Client: The target is oxidized purine nucleoside triphosphate hydrolase from Microbacteriaceae. Its sequence is: MFAVAVTYLLRDGADGPEVLLGNKLTGIGTGRLVGPGGKLEPGESAEQAAIRETLEEVGVVVSSVVRIAELAYTFPRRPSWSQSSTAFLSRDWRGDPRSSDELEPQWFSVSRIPFDRMWDDARLWLPGALTGRFIRADCSYAADNATVDTFRLLD

The starting design, a 91-residue minibinder, is: GPLTEEQIEEIWDAMSAKTRRAMVLILRLLRANGPDELLENLASDATARAAKLAGLPATPELIEAFKRSVSENPDAWEALVSPPDEDPSLH

Predicted starting complex, target first:
């Protein structure tokens, strides 16, 4: 099981808070909306990876983060996809998000996130986590590798 | 003492493609916008990790010498960056 980190950038929009999500251009889940992120490198903390990946993928410098989720993903039919994810939220960042060869970012209203374009588990935890409440969960995907089989919040 | 060209290349070669892209971007931002503690720390941490992978000591002197070498000619170092491996993250 490998480890990844993801960052959800927040800003205030005219109609409420907005989150930066992008069309993923490479790797597992190509075509889905994701936050900037990627695999931890040897000796790298999840926070370091989140900041490095956000800078590289969308050109944004993040000054501070809040850890909002720790998720363990299991894919019984694709064990090599199984991963642990640490999710961060940030309102303390600068620069203008831009596309890269890995991610095409766009701002979405937090109240109107298009969950049908995201991995199936996102609708179960992301709205709560974006308010800053910490969530830890185990998530197992069904045989189709696309729908959630089990989602268990941990204490 | 000053880092040899060979040691500089060994540190660079130990970096992943994603880390090399990030390093060049950080050092360009520092050059364009002036000092920034967060960006300095990101570059130093990545250099330290790469030095350890290369079997070199991650001393402050080695780290600053590497950062200086790349920042003096970032275009030359960027020309050596290959595309990164595919991103396995879900979200």
């Amino acid at each position: 099981m490998f480890a990844v980190a993801v960052t959800y950038l927040l800003r205030d929009g005219a109609d409420g808070p907005e989150v930066l999500l992008g069309n993923k251009l490479t790797g597992i889940g190509t075509g889905r909306l994701v936050g900037p992120g990627g695999k931890l490198e040897p000796g790298e903390s999840a926070e370091q990876a989140a900041i490095r990946e956000t800078l590289e993928e969308v050109g944004v410098v993040v000054s501070s983060v809040v850890r909002i989720a720790e998720l363990a993903y299991t894919f019984p039919r694709r064990p090599s996809w199984s991963q642990s994810s640490t999710a961060f939220l940030s309102r303390d960042w600068r620069g203008d998000p831009r596309s890269s060869d890995e991610l095409e970012p766009q701002w979405f209203s937090v109240s109107r996130i298009p969950f049908d374009r995201m991995w199936d588990d996102a609708r179960l935890w992301l709205p709560g986590a974006l308010t800053g409440r910490f969530i830890r969960a185990d998530c197992s995907y069904a045989a189709d590798n696309a729908t959630v089989d089990t989602f268990r919040l941990l204490d | 003492g000053p880092l040899t060209e060979e040691q500089i290349e060994e540190i660079w070669d130990a970096m992943s493609a994603k880390t090399r892209r990030a390093m060049v971007l950080i050092l360009r931002l520092l050059r364009a916008n002036g000092p920034d503690e967060l960006l300095e720390n990101l570059a130093s941490d990545a250099t330290a990790r790469a030095a350890k992978l290369a079997g070199l000591p991650a001393t402050p002197e080695l780290i600053e010498a590497f950062k200086r070498s790349v920042s003096e000619n970032p275009d030359a170092w960027e020309a050596l960056v290959s595309p990164p491996d595919e991103d396995p993250s879900l979200h």

What site does it occupy?

Consultant: Binder helices 2 and 3 lie against a glutamate-rich target helix and neighboring loops, while the binder's C-terminal tail reaches into a pocket lined partly by aromatic residues. All structures and binding effects here are predicted rather than measured. Each round is compared with the template, the best design so far.

Client: What happens with R49V?

Consultant: Arg49, in binder helix 3, touches target Gly43 and forms a salt bridge with Glu44, though it lies near the like-charged Arg52. The mutation ranks worse. Valine keeps only the Gly43 contact, and binder Thr19 loses its hydrogen bond to target Glu41. The salt bridge probably outweighs any repulsion from Arg52.

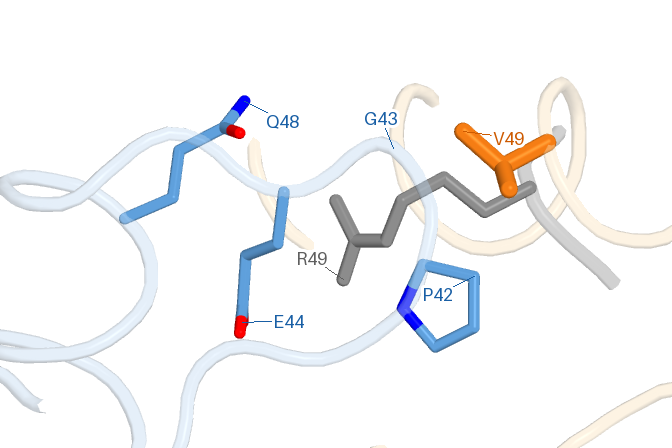
R49V beside target Gly43 and Glu44, with the old side chain gray, the new one orange and target residues blue. These views use one predicted model apiece and draw its polar contacts as dashes; the discussion ignores those that don't recur across predictions.

Client: How does L39F fare?

Consultant: Leu39, also in helix 3, rests against target Val61. This variant is a far poorer predicted binder. Phenylalanine still touches Val61, so the contacts don't explain the drop, although the ring may be too bulky here.

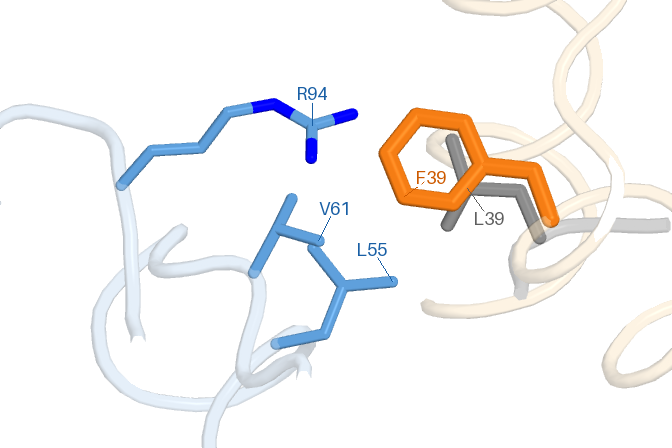
L39F with target Leu55, Val61 and Arg94.

Client: And S89T, in the tail?

Consultant: Ser89 touches target Val4 and Gly38, and its backbone hydrogen-bonds to Lys24. Threonine is predicted to be tolerated, with no real gain, so the template stays. It meets target Val6 and Gly37 and hydrogen-bonds to the Gly38 backbone. Binder His91 gains a backbone hydrogen bond to target Tyr8, while binder Leu90 loses one to Gln83, plausibly an even trade.

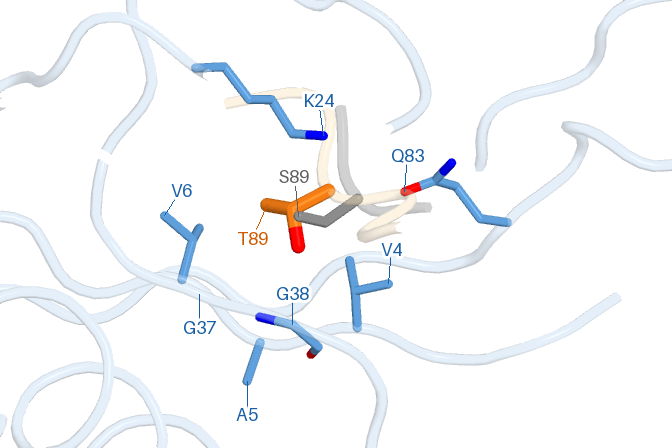
S89T among target Val4, Val6, Gly37 and Gly38.

Client: What about S16H?

Consultant: Ser16, in a binder loop, hydrogen-bonds to target Glu41. Histidine is expected to reduce affinity sharply. It touches Glu41 without the hydrogen bond, and binder Leu42 gains contact with target Gln48. A small hydroxyl seems to suit that carboxylate much better than a ring does.

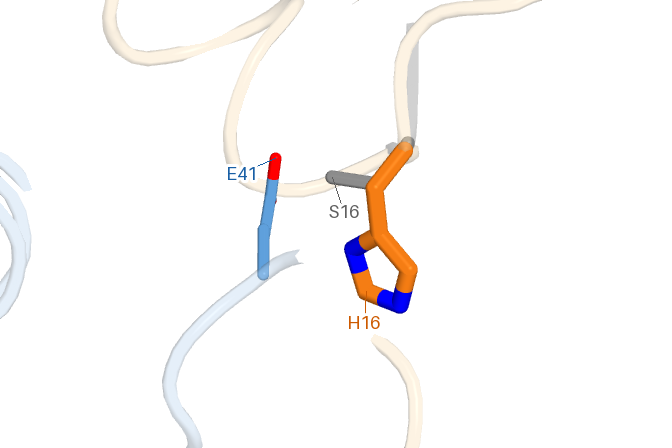
S16H next to target Glu41.

Client: What does the pair R49F/P88Y do?

Consultant: Arg49 has its bridge to target Glu44, and Pro88, in the tail, touches target Phe2 and Lys39, with a backbone hydrogen bond to Gln83. Together the mutations are predicted to be damaging. Phe49 lies against target Pro42 and Gly43, without the bridge. Tyr88 trades Lys39 for target Ile28, Ser80 and Trp81, and binder Arg21 loses its salt bridge to target Asp101. Losing Arg49's charge may contribute, as with R49V, but the effects aren't separated.

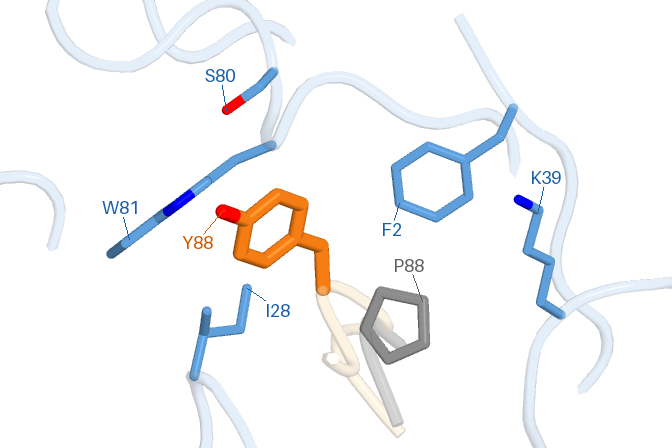
P88Y with target Phe2, Ile28, Lys39, Ser80 and Trp81.

Client: And I26L/S89R?

Consultant: Ile26, in helix 2, contacts target Leu55, while Ser89 sits by target Val4, Lys24 and Gly38. The pair ranks level with the template and isn't kept. Leu26 still touches Leu55. Arg89 forms a salt bridge with target Glu57 and hydrogen-bonds to the backbones of Gly35 and Gly37. Those gains may be offset, since binder His91 no longer lies against target Tyr73 and binder Asp87 nears the like-charged Glu102.

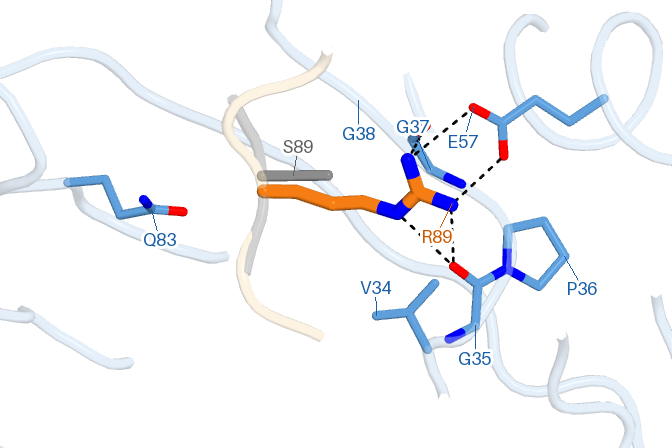
S89R with target Gly35, Gly37 and Glu57.

Client: What comes of K18W?

Consultant: Lys18, in helix 2, forms salt bridges with target Glu53, Glu57 and Glu102. Tryptophan ranks far worse. The complex can't be modelled reliably, so its new contacts are unknown. Presumably a bulky neutral ring cannot replace a positive charge in this acidic cluster.

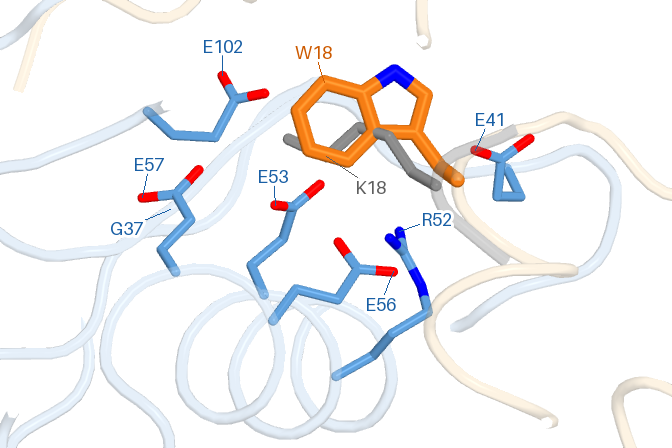
K18W with target Glu53, Glu57 and Glu102.

Client: How about R49H?

Consultant: This again replaces the arginine that touches target Gly43 and pairs with Glu44. It is predicted to be severely damaging. No trustworthy placement of the binder emerges. Histidine is shorter and mostly uncharged, so it probably cannot keep the bridge, though that doesn't explain why it fares worse than valine.

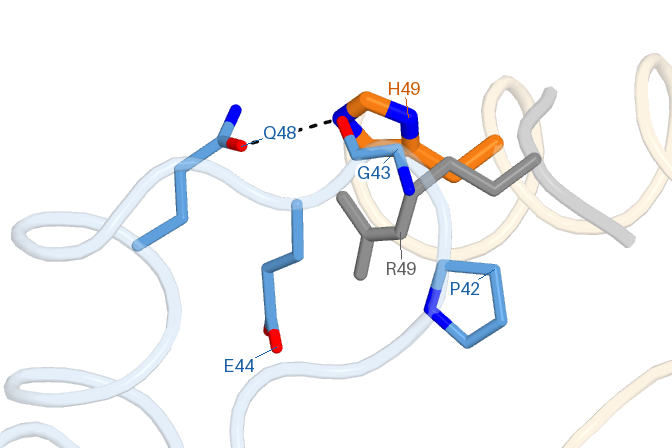
R49H near target Gly43, Glu44 and Gln48.

Client: What does L38V do?

Consultant: Leu38, in helix 3, touches target Ser63. Valine is expected to enhance affinity, and this variant becomes the template. Val38 contacts target Val61 as well as Ser63, while binder Ala22 gains contact with target Glu56 and binder Leu42 with Arg52. The shorter side chain may let both helices settle more snugly.

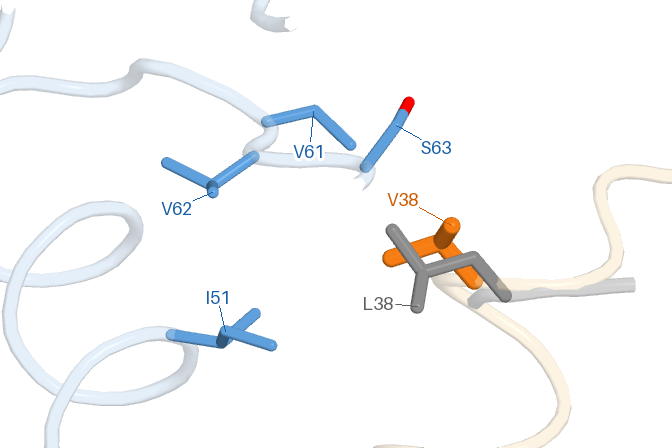
L38V beside target Val61 and Ser63.

Client: And P88L?

Consultant: Pro88 lies against target Phe2 and Lys39. Leucine leaves the ranking essentially unchanged, so the template stands. It keeps Phe2 and the backbone hydrogen bond to target Gln83 but drops Lys39. Binder Asp87 swaps its backbone hydrogen bond with target Lys24 for a salt bridge and gains a hydrogen bond to Thr26. The tail seems to rearrange without net benefit.

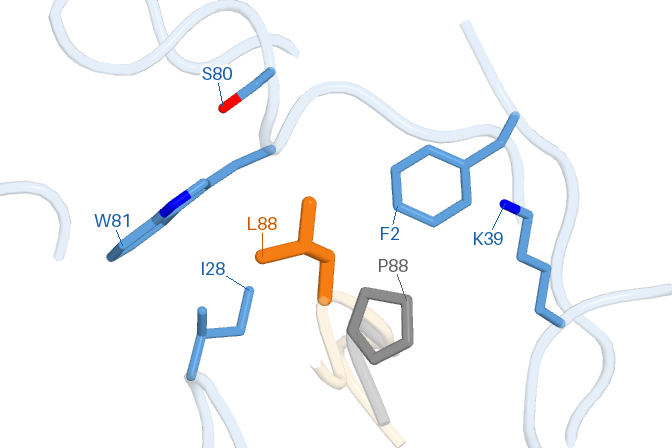
P88L with target Phe2 and Lys39.

Client: What happens with T59D?

Consultant: Thr59 sits in a binder loop with no lasting target contact. The variant is a poorer predicted binder. Aspartate makes no lasting contact either, so the interface offers no explanation. An effect on the binder's own loop is possible.

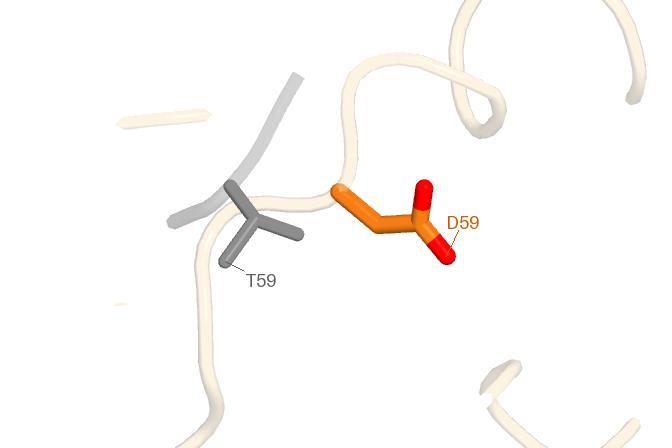
T59D, with no target residue close enough to draw.

Client: And with L27Y?

Consultant: Leu27, in helix 2, doesn't engage the target consistently. Tyrosine is predicted to be advantageous and joins L38V in the template. It has no persistent target contact either. It might support the binder's fold, but that is conjecture.

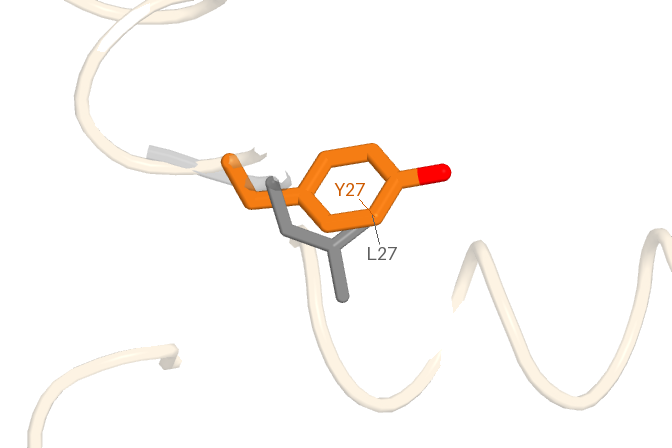
L27Y, with no target residue within drawing range.

Client: What about A32E?

Consultant: Ala32, further along helix 2, also lacks a regular partner on the target. The mutation ranks about the same and isn't carried forward. Glutamate finds no partner either, which may be why the added charge matters little.

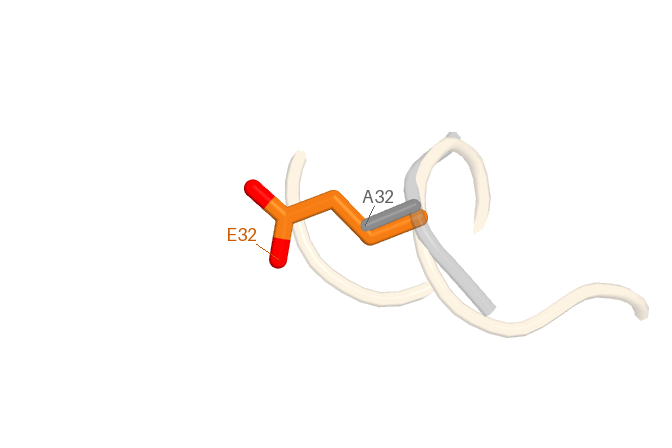
A32E, with no target residue near enough to show.

Client: How does L39M/D87Q fare?

Consultant: In this template, Leu39 touches target Leu55 and Val61. Asp87, in the tail, makes backbone hydrogen bonds to target Lys24 and Ile28, but sits near the like-charged Glu57 and Glu102. The pair is expected to reduce affinity greatly. Met39 keeps only Val61, Gln87 merely grazes target Gly27, Ile28 and Lys39, and binder Ser89 loses target Val4 and Lys24. Looser helix packing, a dislodged tail or both could be responsible.

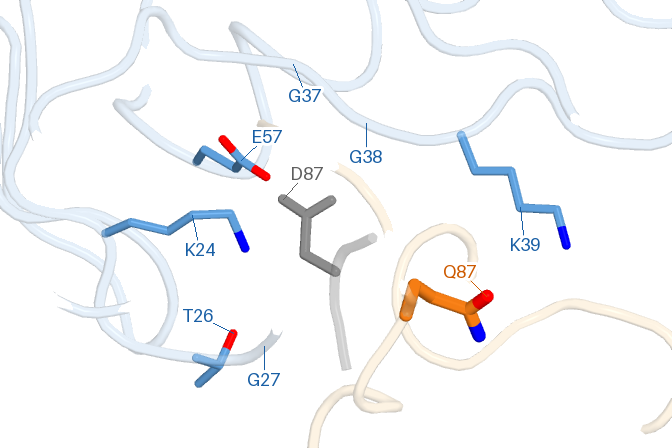
D87Q with target Lys24, Gly27, Lys39 and Glu57.

Client: And A22E/E86D?

Consultant: Ala22, in helix 2, touches target Glu56, and Glu86, in the tail, touches target Gly27. This combination ranks far worse. Asp86 keeps the Gly27 contact. Glu22 gains a salt bridge with target Arg52 but sits close to Glu53 and Glu56. Repulsion there is a plausible cause, although neither mutation appears alone.

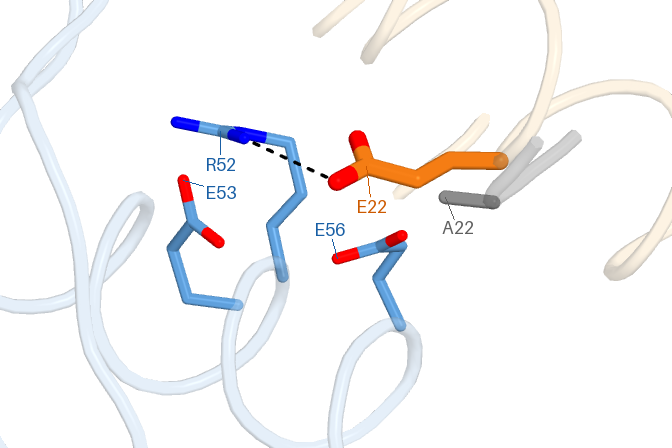
A22E with target Arg52, Glu53 and Glu56.

Client: What does S82G/P88L do?

Consultant: Ser82, in the loop leading into the tail, has no sustained target contact, while Pro88 touches target Phe2 and Lys39. The pair ranks better and becomes the template. Gly82 likewise has no target partner, and Leu88 keeps Phe2 and the backbone bond to Gln83. Binder Arg49 gains a hydrogen bond to target Gln48, binder Ala22 meets Arg52, and binder Asp87 bridges to Lys24, though binder Arg21 loses its bridge to Asp101. P88L alone is neutral on an earlier template, so glycine's flexibility may help seat the tail, but S82G is never assessed by itself.

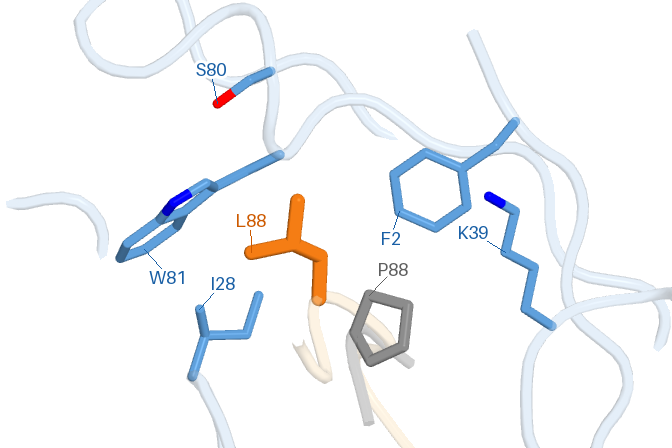
P88L among target Phe2, Ile28, Lys39 and Trp81.

Client: Which design is best overall?

Consultant: The one carrying L27Y/L38V/S82G/P88L, a far better predicted binder than the start, with a confidently modelled interface. Its sequence is: GPLTEEQIEEIWDAMSAKTRRAMVLIYRLLRANGPDEVLENLASDATARAAKLAGLPATPELIEAFKRSVSENPDAWEALVGPPDEDLSLH

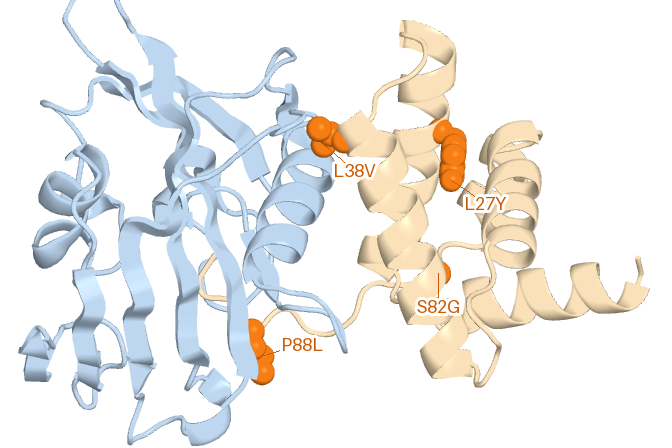
The whole final complex, with the target pale blue, the binder pale orange and side chains that differ from the start as orange spheres.

Client: So what does this target want from a binder?

Consultant: The predictions favor positive charges facing its glutamates: binder Lys18 at target Glu53, Glu56, Glu57 and Glu102, binder Arg21 at Glu56, and binder Arg49 at Glu44. The small hydroxyl side chains of binder Ser16 and Thr19 hydrogen-bond to target Glu41.

Aliphatic binder residues Leu25, Ile26, Val38, Leu39 and Leu42 cover the patch around target Ile51, Leu55 and Val61, with valine favored at 38 and leucine at 39. In the tail, Asp87 holds target Lys24, Thr26 and Ile28, while Leu90, never varied here, nestles among target Tyr73, Phe75 and Trp119. Binder positions 88 and 89 allow some variety. Away from the interface, the predictions favor binder Tyr27, and Gly82 in combination with Leu88.

They argue against losing the charge at binder positions 18 or 49, rings at 16 or 39, and aspartate at 59. Less certainly, since the evidence comes from paired mutations, they also disfavor an acid at 22 or replacing Asp87.